Biochemist: The target is HisH, the glutaminase subunit of imidazole glycerol phosphate synthase, from Alphaproteobacteria. Its sequence is: MNKMVITIIECSFGNIFSLKQAFKYWGIKVSITQDKKNILNSDKVVLPGVGAFGDAITEIRNNGLFDTILEFSGKKKPLLGICVGMQLLFDTGNEHGSFKGLGLLKGHVEQIPKKTKEGKKIRLPHIGWESLRKPENIDWNKTLLANIGRNKAVYFAHSFHATSTDAKAVISNIKVGGHNIAAVVQKNHIMGSQFHPEKSGQTGLKIIKNFIDM

The starting design, a 91-residue minibinder, is: HMTPNEIEFRRQLAELFRELREEFGEDGEEAVEEVREIFAIAGNGELDEAMFRLMDFMEEFVHEHPDNGEEFADKIWSLFMLLLQVLEERQ

In silico complex, binder last:
Amino acid sequence: MNKMVITIIECSFGNIFSLKQAFKYWGIKVSITQDKKNILNSDKVVLPGVGAFGDAITEIRNNGLFDTILEFSGKKKPLLGICVGMQLLFDTGNEHGSFKGLGLLKGHVEQIPKKTKEGKKIRLPHIGWESLRKPENIDWNKTLLANIGRNKAVYFAHSFHATSTDAKAVISNIKVGGHNIAAVVQKNHIMGSQFHPEKSGQTGLKIIKNFIDM
Amino acid sequence: HMTPNEIEFRRQLAELFRELREEFGEDGEEAVEEVREIFAIAGNGELDEAMFRLMDFMEEFVHEHPDNGEEFADKIWSLFMLLLQVLEERQ
């Protein structure tokens, strides 16, 4: 009987301990590595991260991981980006300069608007619990959000957000000062979470379980 | 009367607190106090708050104690998971 291997890509810009413990909650001992062979042989991969888009993508390139992640994604196995890891899935990001991302999802990463739609100041970074909203004509069945109740809150800490040019890839939004901010993206086996599921209580743990069970 | 899980939880908690105090001195006393408070929050039914605070605490503890902080944080997490079983059994 073959054991499923879930790998978290080891990076200096992530809080890997909490993510490891969130998988341990469901009895999964994850692999944590930068080794190309081990990543490519994994059944599922998590790209974690905190910090700036430019710093994160530069580290991925310098460690030779850029092509490895693209090769893994070509195997059509689940890939989950968390926080900045979600942002890196997109075409470009403009935090700390202008950088090309992985280009696995169409769109751009840019700063959250500094003003509400009514003109009031929005404090950045955006830190707090926000309710996951289901976009019109999106079905959560067979997605990362399967069996997640409507309006469950999850924990965010970010100043930048992804604007997808593929509307169907955004499977959940939150509202920040009246603006729609992408919370969860999924296109086939490519998934992203702007929030930290490992820090989002029971809802976050259920989302991790959905990833495990894919 | 206590279930087997509750007996084991209390035993492991006492041992963990003793080990924290012994290994980390003043930081150990602070960890004991924080863990005690977090576990009480869970015991009052506020599981999401307890989980959030616990994850933050463990991340900080591991960062501040790179040599052996992860070993102790892992014990704390395992003990929290046992607490959740105890709380579920009381319902």

Where does it sit?

Structural biologist: Its third and fourth helices cover the target helix running from Phe17 to Tyr25, a strand surface bearing Trp129 and Tyr155, and the stretch around Lys199. All structures and binding effects here come from computation, not measurement.

Biochemist: Would one expect the binder variant Val62Met+Ala73Ile to bind less well than the starting design?

Structural biologist: Yes, far weaker binding is predicted. Both positions touch the target's Phe17 before and after, while binder Ser78 loses its hydrogen bond to target Lys24. Larger side chains may crowd the ring, though the contacts alone don't explain such a drop.

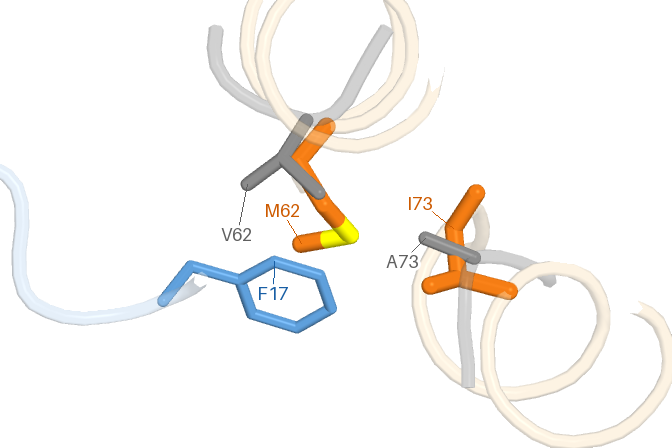
Val62Met and Ala73Ile beside target Phe17, with old side chains gray, new ones orange and target residues blue. The close-ups each come from a single predicted structure, whose polar contacts are dashed; a bond that most other predictions lack is treated as absent in the text.

Biochemist: I need a binder at least as good as the parent sequence, our best so far. Does Phe52Leu+Met81Ile clear that bar?

Structural biologist: Yes, it is predicted to surpass it. Leu52 keeps phenylalanine's contacts with the target's Trp129, Tyr155 and Lys199, and binder Asp48 now reaches Trp129. Ile81 retains target Tyr25 but leaves Lys24, and the Ser78 hydrogen bond and binder Met51's contact with target Gln202 disappear. Compact hydrophobic side chains may fit more comfortably, though neither replacement can be credited alone. Both enter the parent sequence.

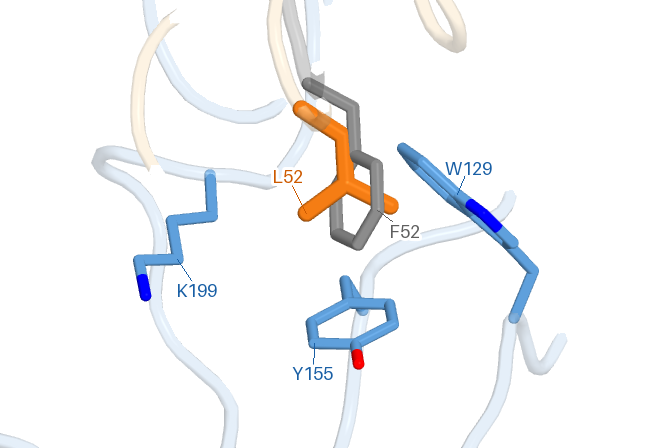
Phe52Leu with target Trp129, Tyr155 and Lys199.

Biochemist: Is the target predicted to be bound less tightly after Asp56Lys+Val62Glu?

Structural biologist: Yes, much less tightly, by prediction, and no reliable binding arrangement emerges. Asp56 forms a salt bridge with target Lys199, which a lysine would probably repel. Glu62 would put a charge where valine rests against the target's nonpolar Phe17.

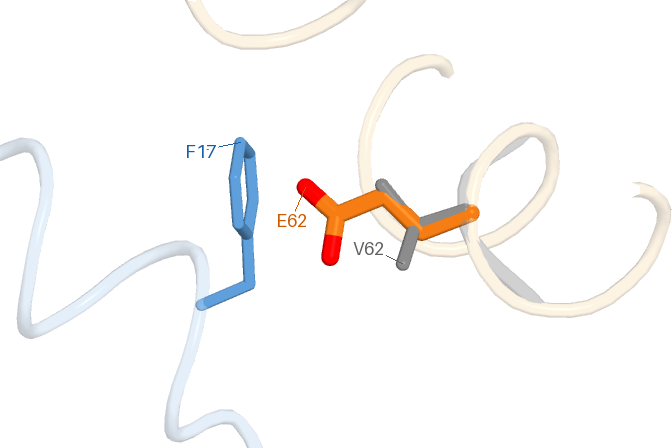
Val62Glu near target Phe17, with the variant superimposed on the earlier design's pose.

Biochemist: After Glu70Phe+Leu84Val, does the binder attach better?

Structural biologist: No, predicted attachment is far poorer, and its placement is uncertain. Glu70 lies against target Phe17 and pairs with Lys20, a salt bridge phenylalanine cannot make. Leu84 only grazes target Tyr25, so I suspect position 70 more.

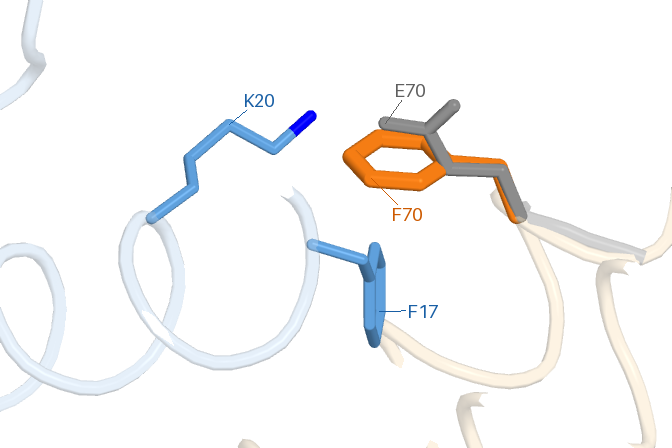
Glu70Phe near target Phe17 and Lys20, overlaid on the earlier pose.

Biochemist: Is weaker binding predicted for Ala73Arg+Trp77Thr?

Structural biologist: Yes, much weaker binding is predicted, without a trustworthy model of the complex. Trp77 covers the target's Gln21 and Tyr25 and hydrogen bonds to the Gln21 backbone; threonine is probably too short for that. Arginine also brings bulk and charge where alanine meets target Phe17.

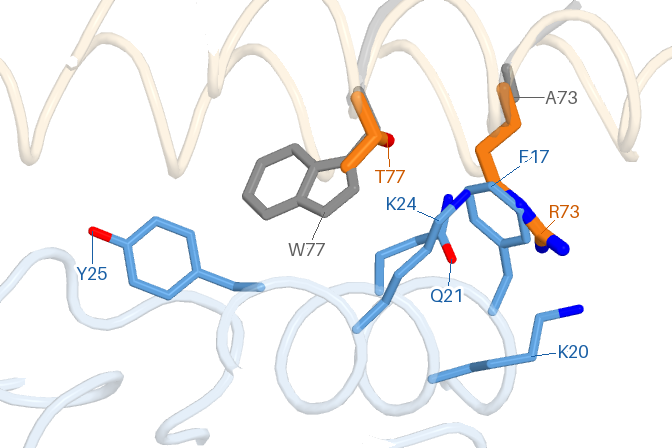
Ala73Arg and Trp77Thr near target Phe17, Gln21 and Tyr25, overlaid on the earlier pose.

Biochemist: Does Met51Ile+Asp56Glu at least match the parent sequence?

Structural biologist: Yes, and the prediction puts it ahead. Ile51 stays against target Gly201 but gives up Leu205, while Glu56 touches Lys199 without aspartate's salt bridge. Elsewhere, binder Leu47 meets target Gln202, and Met55 gains contact with Ala22 and a backbone hydrogen bond to Ser18. The gain may therefore come from how the whole helix settles. Both replacements are carried forward.

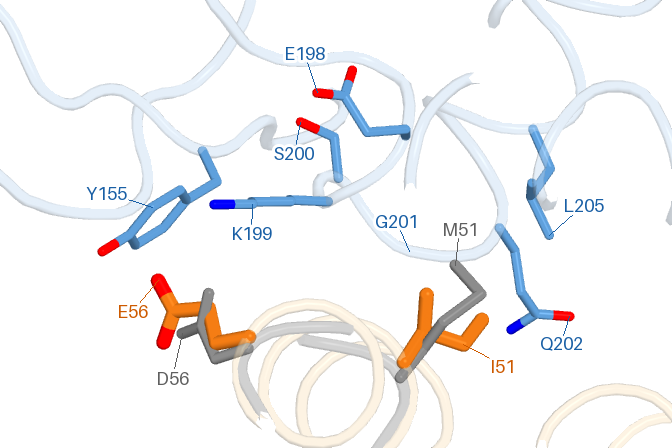
Met51Ile and Asp56Glu with target Lys199, Gly201 and Leu205.

Biochemist: Does Met55Arg+Met58Trp loosen the hold on the target?

Structural biologist: Yes, the computed hold is far looser, with no dependable docking. Met55 nestles among the target's Ser18, Gln21, Ala22, Glu198 and Lys199, an enclosed spot that probably suits a charge poorly. Tryptophan may also be too bulky where Met58 meets target Phe17.

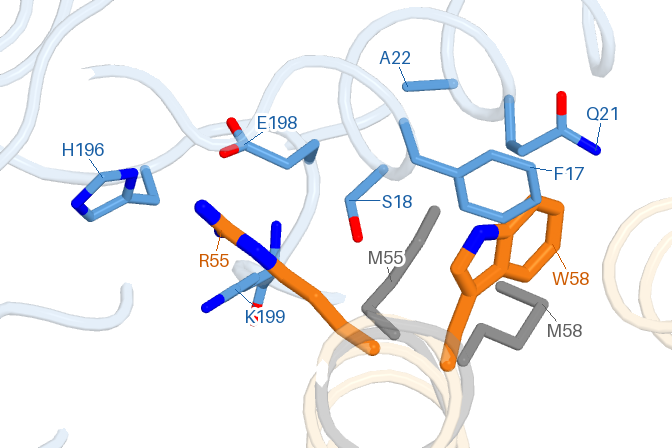
Met55Arg and Met58Trp near target Phe17, Ser18, Ala22 and Glu198, overlaid on the earlier pose.

Biochemist: Does Leu52Arg+Glu59Lys improve attachment?

Structural biologist: No, it is expected to attach far less well, and the model cannot place it convincingly. Glu59 touches target Asn15, hydrogen bonds to Ser18 and pairs with Lys199, despite having Glu198 nearby. Leu52 also borders Lys199, so both new positive charges would plausibly be repelled.

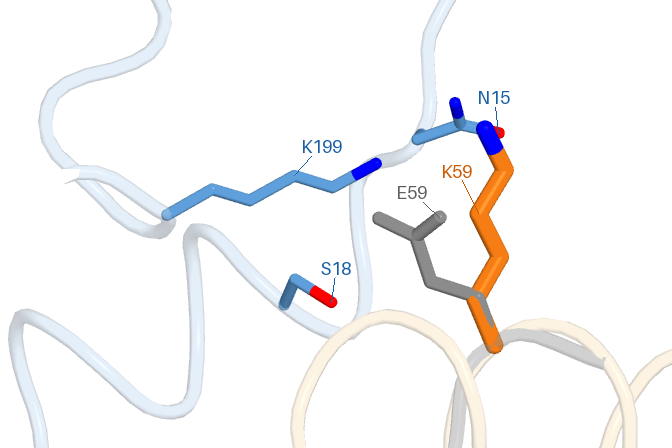
Glu59Lys near target Asn15, Ser18 and Lys199, overlaid on the earlier pose.

Biochemist: Would one expect Met55Glu+Ser78Thr to bind less well?

Structural biologist: Yes, far less well in the prediction, and the binder sits differently. Glu55 leaves methionine's niche to hydrogen bond with target Asn15 and touch Phe17. Ser78 bonds to target Lys24 in the current parent sequence, whereas Thr78 merely brushes Tyr25. As with arginine, charge at 55 seems unwelcome.

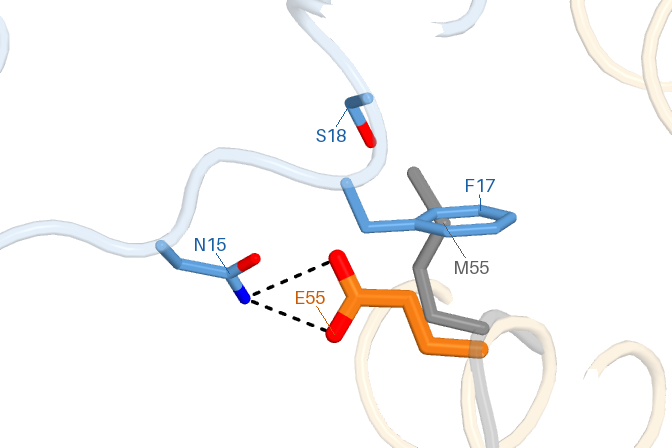
Met55Glu with target Asn15, Phe17 and Ser18, the old binder superimposed on the new pose.

Biochemist: Does Leu47Ala+Ile51Phe meet the bar set by the parent sequence?

Structural biologist: No, its predicted binding falls far short. Ala47 loses leucine's contact with target Gln202, while Phe51 extends beyond Gly201 to Lys199 and Leu205. Yet binder Asp48 loses Gly201 and its hydrogen bond to the Gln202 backbone, and Met55 loses its bond to Ser18. The ring may wedge the helix away.

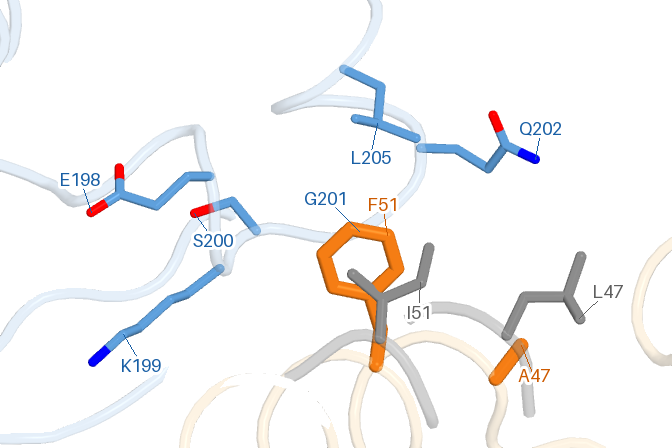
Leu47Ala and Ile51Phe with target Lys199, Gly201, Gln202 and Leu205.

Biochemist: Is the target expected to be held less tightly after Ile51Tyr+Met58Val?

Structural biologist: Yes, much less tightly according to the model, which finds no convincing arrangement. Again a ring replaces isoleucine against target Gly201, where room seems limited. Valine may also be too short to reach target Phe17 as Met58 does.

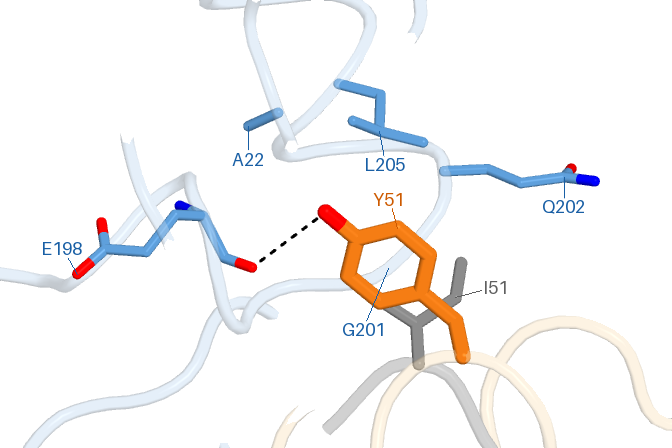
Ile51Tyr with target Ala22, Glu198, Gly201, Gln202 and Leu205.

Biochemist: Is attachment better after Glu49Met+Glu59Tyr?

Structural biologist: No, it is predicted to be far worse. Position 49 only skims target Trp129 either way. Tyr59 keeps Asn15 but loses the Ser18 hydrogen bond and Lys199 salt bridge. Binder Met55 and Glu56 also leave Lys199, and Met55 leaves Glu198, suggesting that Glu59 anchors this region.

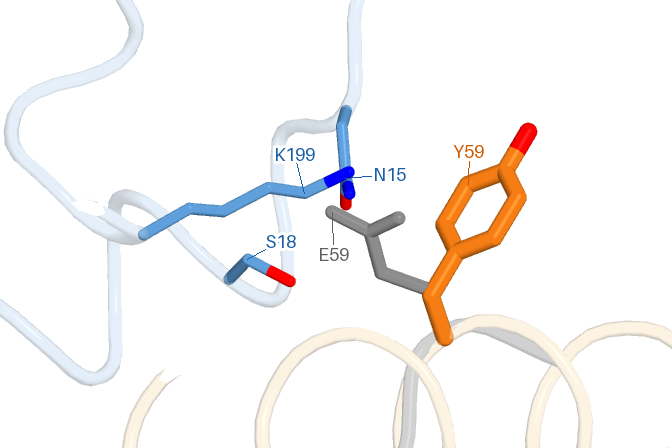
Glu59Tyr with target Asn15, Ser18 and Lys199.

Biochemist: Is weaker binding expected with Leu52Ala+Met55Arg?

Structural biologist: Yes, much weaker binding is predicted, in a different orientation. Ala52 makes no lasting target contact where leucine meets Trp129, Tyr155 and Lys199. Arg55 abandons methionine's niche for target Tyr25 and Trp26, hydrogen bonding to the Tyr25 backbone. That apparently cannot make up for the lost hydrophobic packing.

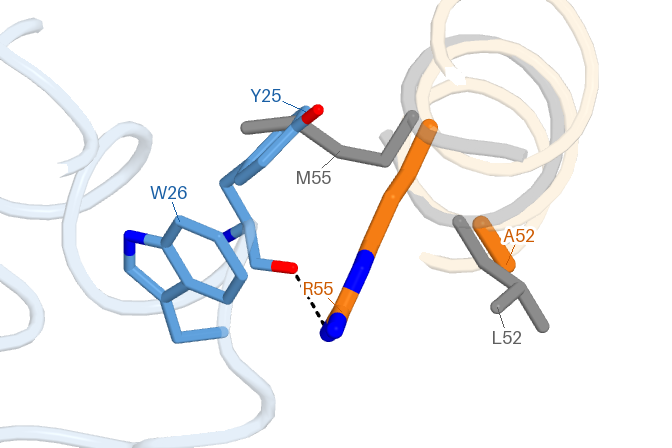
Leu52Ala and Met55Arg with target Tyr25 and Trp26, the old binder superimposed on the new pose.

Biochemist: Is Leu47Phe+Glu56Arg at least as good as the parent sequence?

Structural biologist: No, computed binding falls well below it. Phe47 still touches target Gln202. Arg56 trades glutamate's Lys199 contact for a hydrogen bond to Tyr155, and binder Met55 loses target Glu198. Like lysine earlier, arginine at 56 may be repelled by Lys199, though Phe47 could contribute.

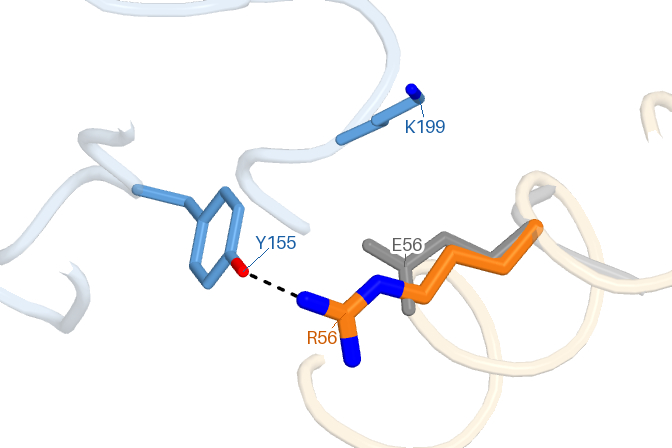
Glu56Arg with target Tyr155 and Lys199.

Biochemist: Is the target predicted to be bound less tightly after Leu47Pro+Asp74Glu?

Structural biologist: No, about equally tightly in the prediction. Pro47 has only a glancing contact with target Gln202. Asp74 hydrogen bonds to target Gln21 and pairs with Lys24, whereas the longer Glu74 meets Phe17 and pairs with Lys20, and the Ser78 hydrogen bond goes. One salt bridge seemingly substitutes for another. The parent sequence stays.

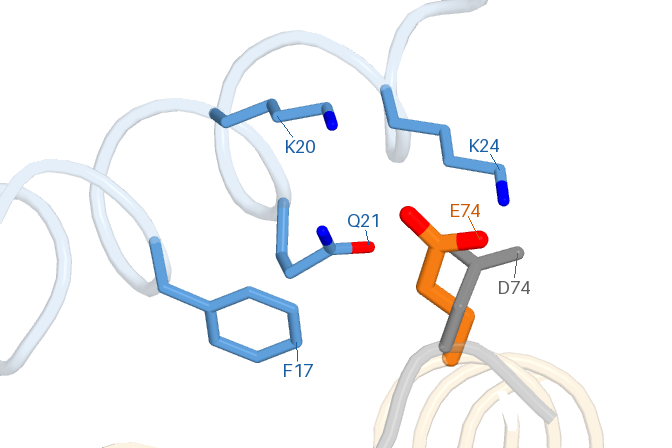
Asp74Glu with target Phe17, Lys20, Gln21 and Lys24.

Biochemist: Which design is best overall?

Structural biologist: The one carrying Met51Ile+Phe52Leu+Asp56Glu+Met81Ile, predicted to bind better than the start, with a confidently modelled interface: HMTPNEIEFRRQLAELFRELREEFGEDGEEAVEEVREIFAIAGNGELDEAILRLMEFMEEFVHEHPDNGEEFADKIWSLFILLLQVLEERQ

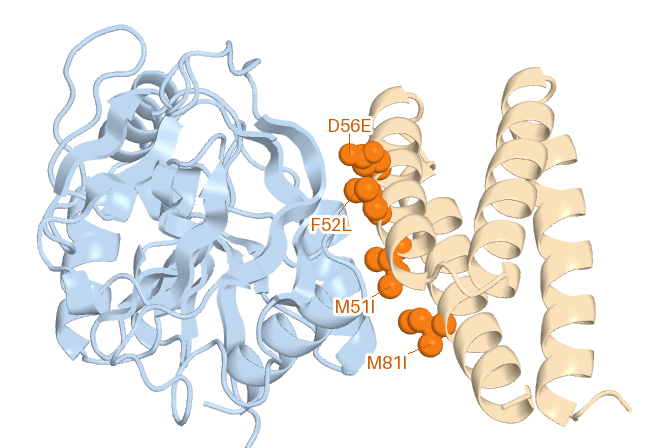
The final complex, with the target pale blue, the binder pale orange and side chains that differ from the start as orange spheres.

Biochemist: What does this target want from a binder?

Structural biologist: Replacements came in pairs, so individual preferences are inferences. The predictions favor a hydrophobic core of moderate size: binder Ile51 against target Gly201, Leu52 against Trp129 and Tyr155, and Met55 between Ser18 and Lys199. Binder Met58, Val62 and the small Ala73 surround target Phe17, while Trp77 and Ile81 cover Tyr25.

Around that core they favor acidic side chains: binder Glu56 and especially Glu59 by target Lys199, Glu70 by Lys20, either acid at 74 by Lys20 or Lys24, and Asp48 at the Gln202 backbone. Position 47 seems to tolerate some loss of contact. They disfavor positive charges near Lys199, either charge at 55, aromatic rings at 51, added bulk or charge around Phe17, and cutting Leu52 or Trp77 down to a small residue.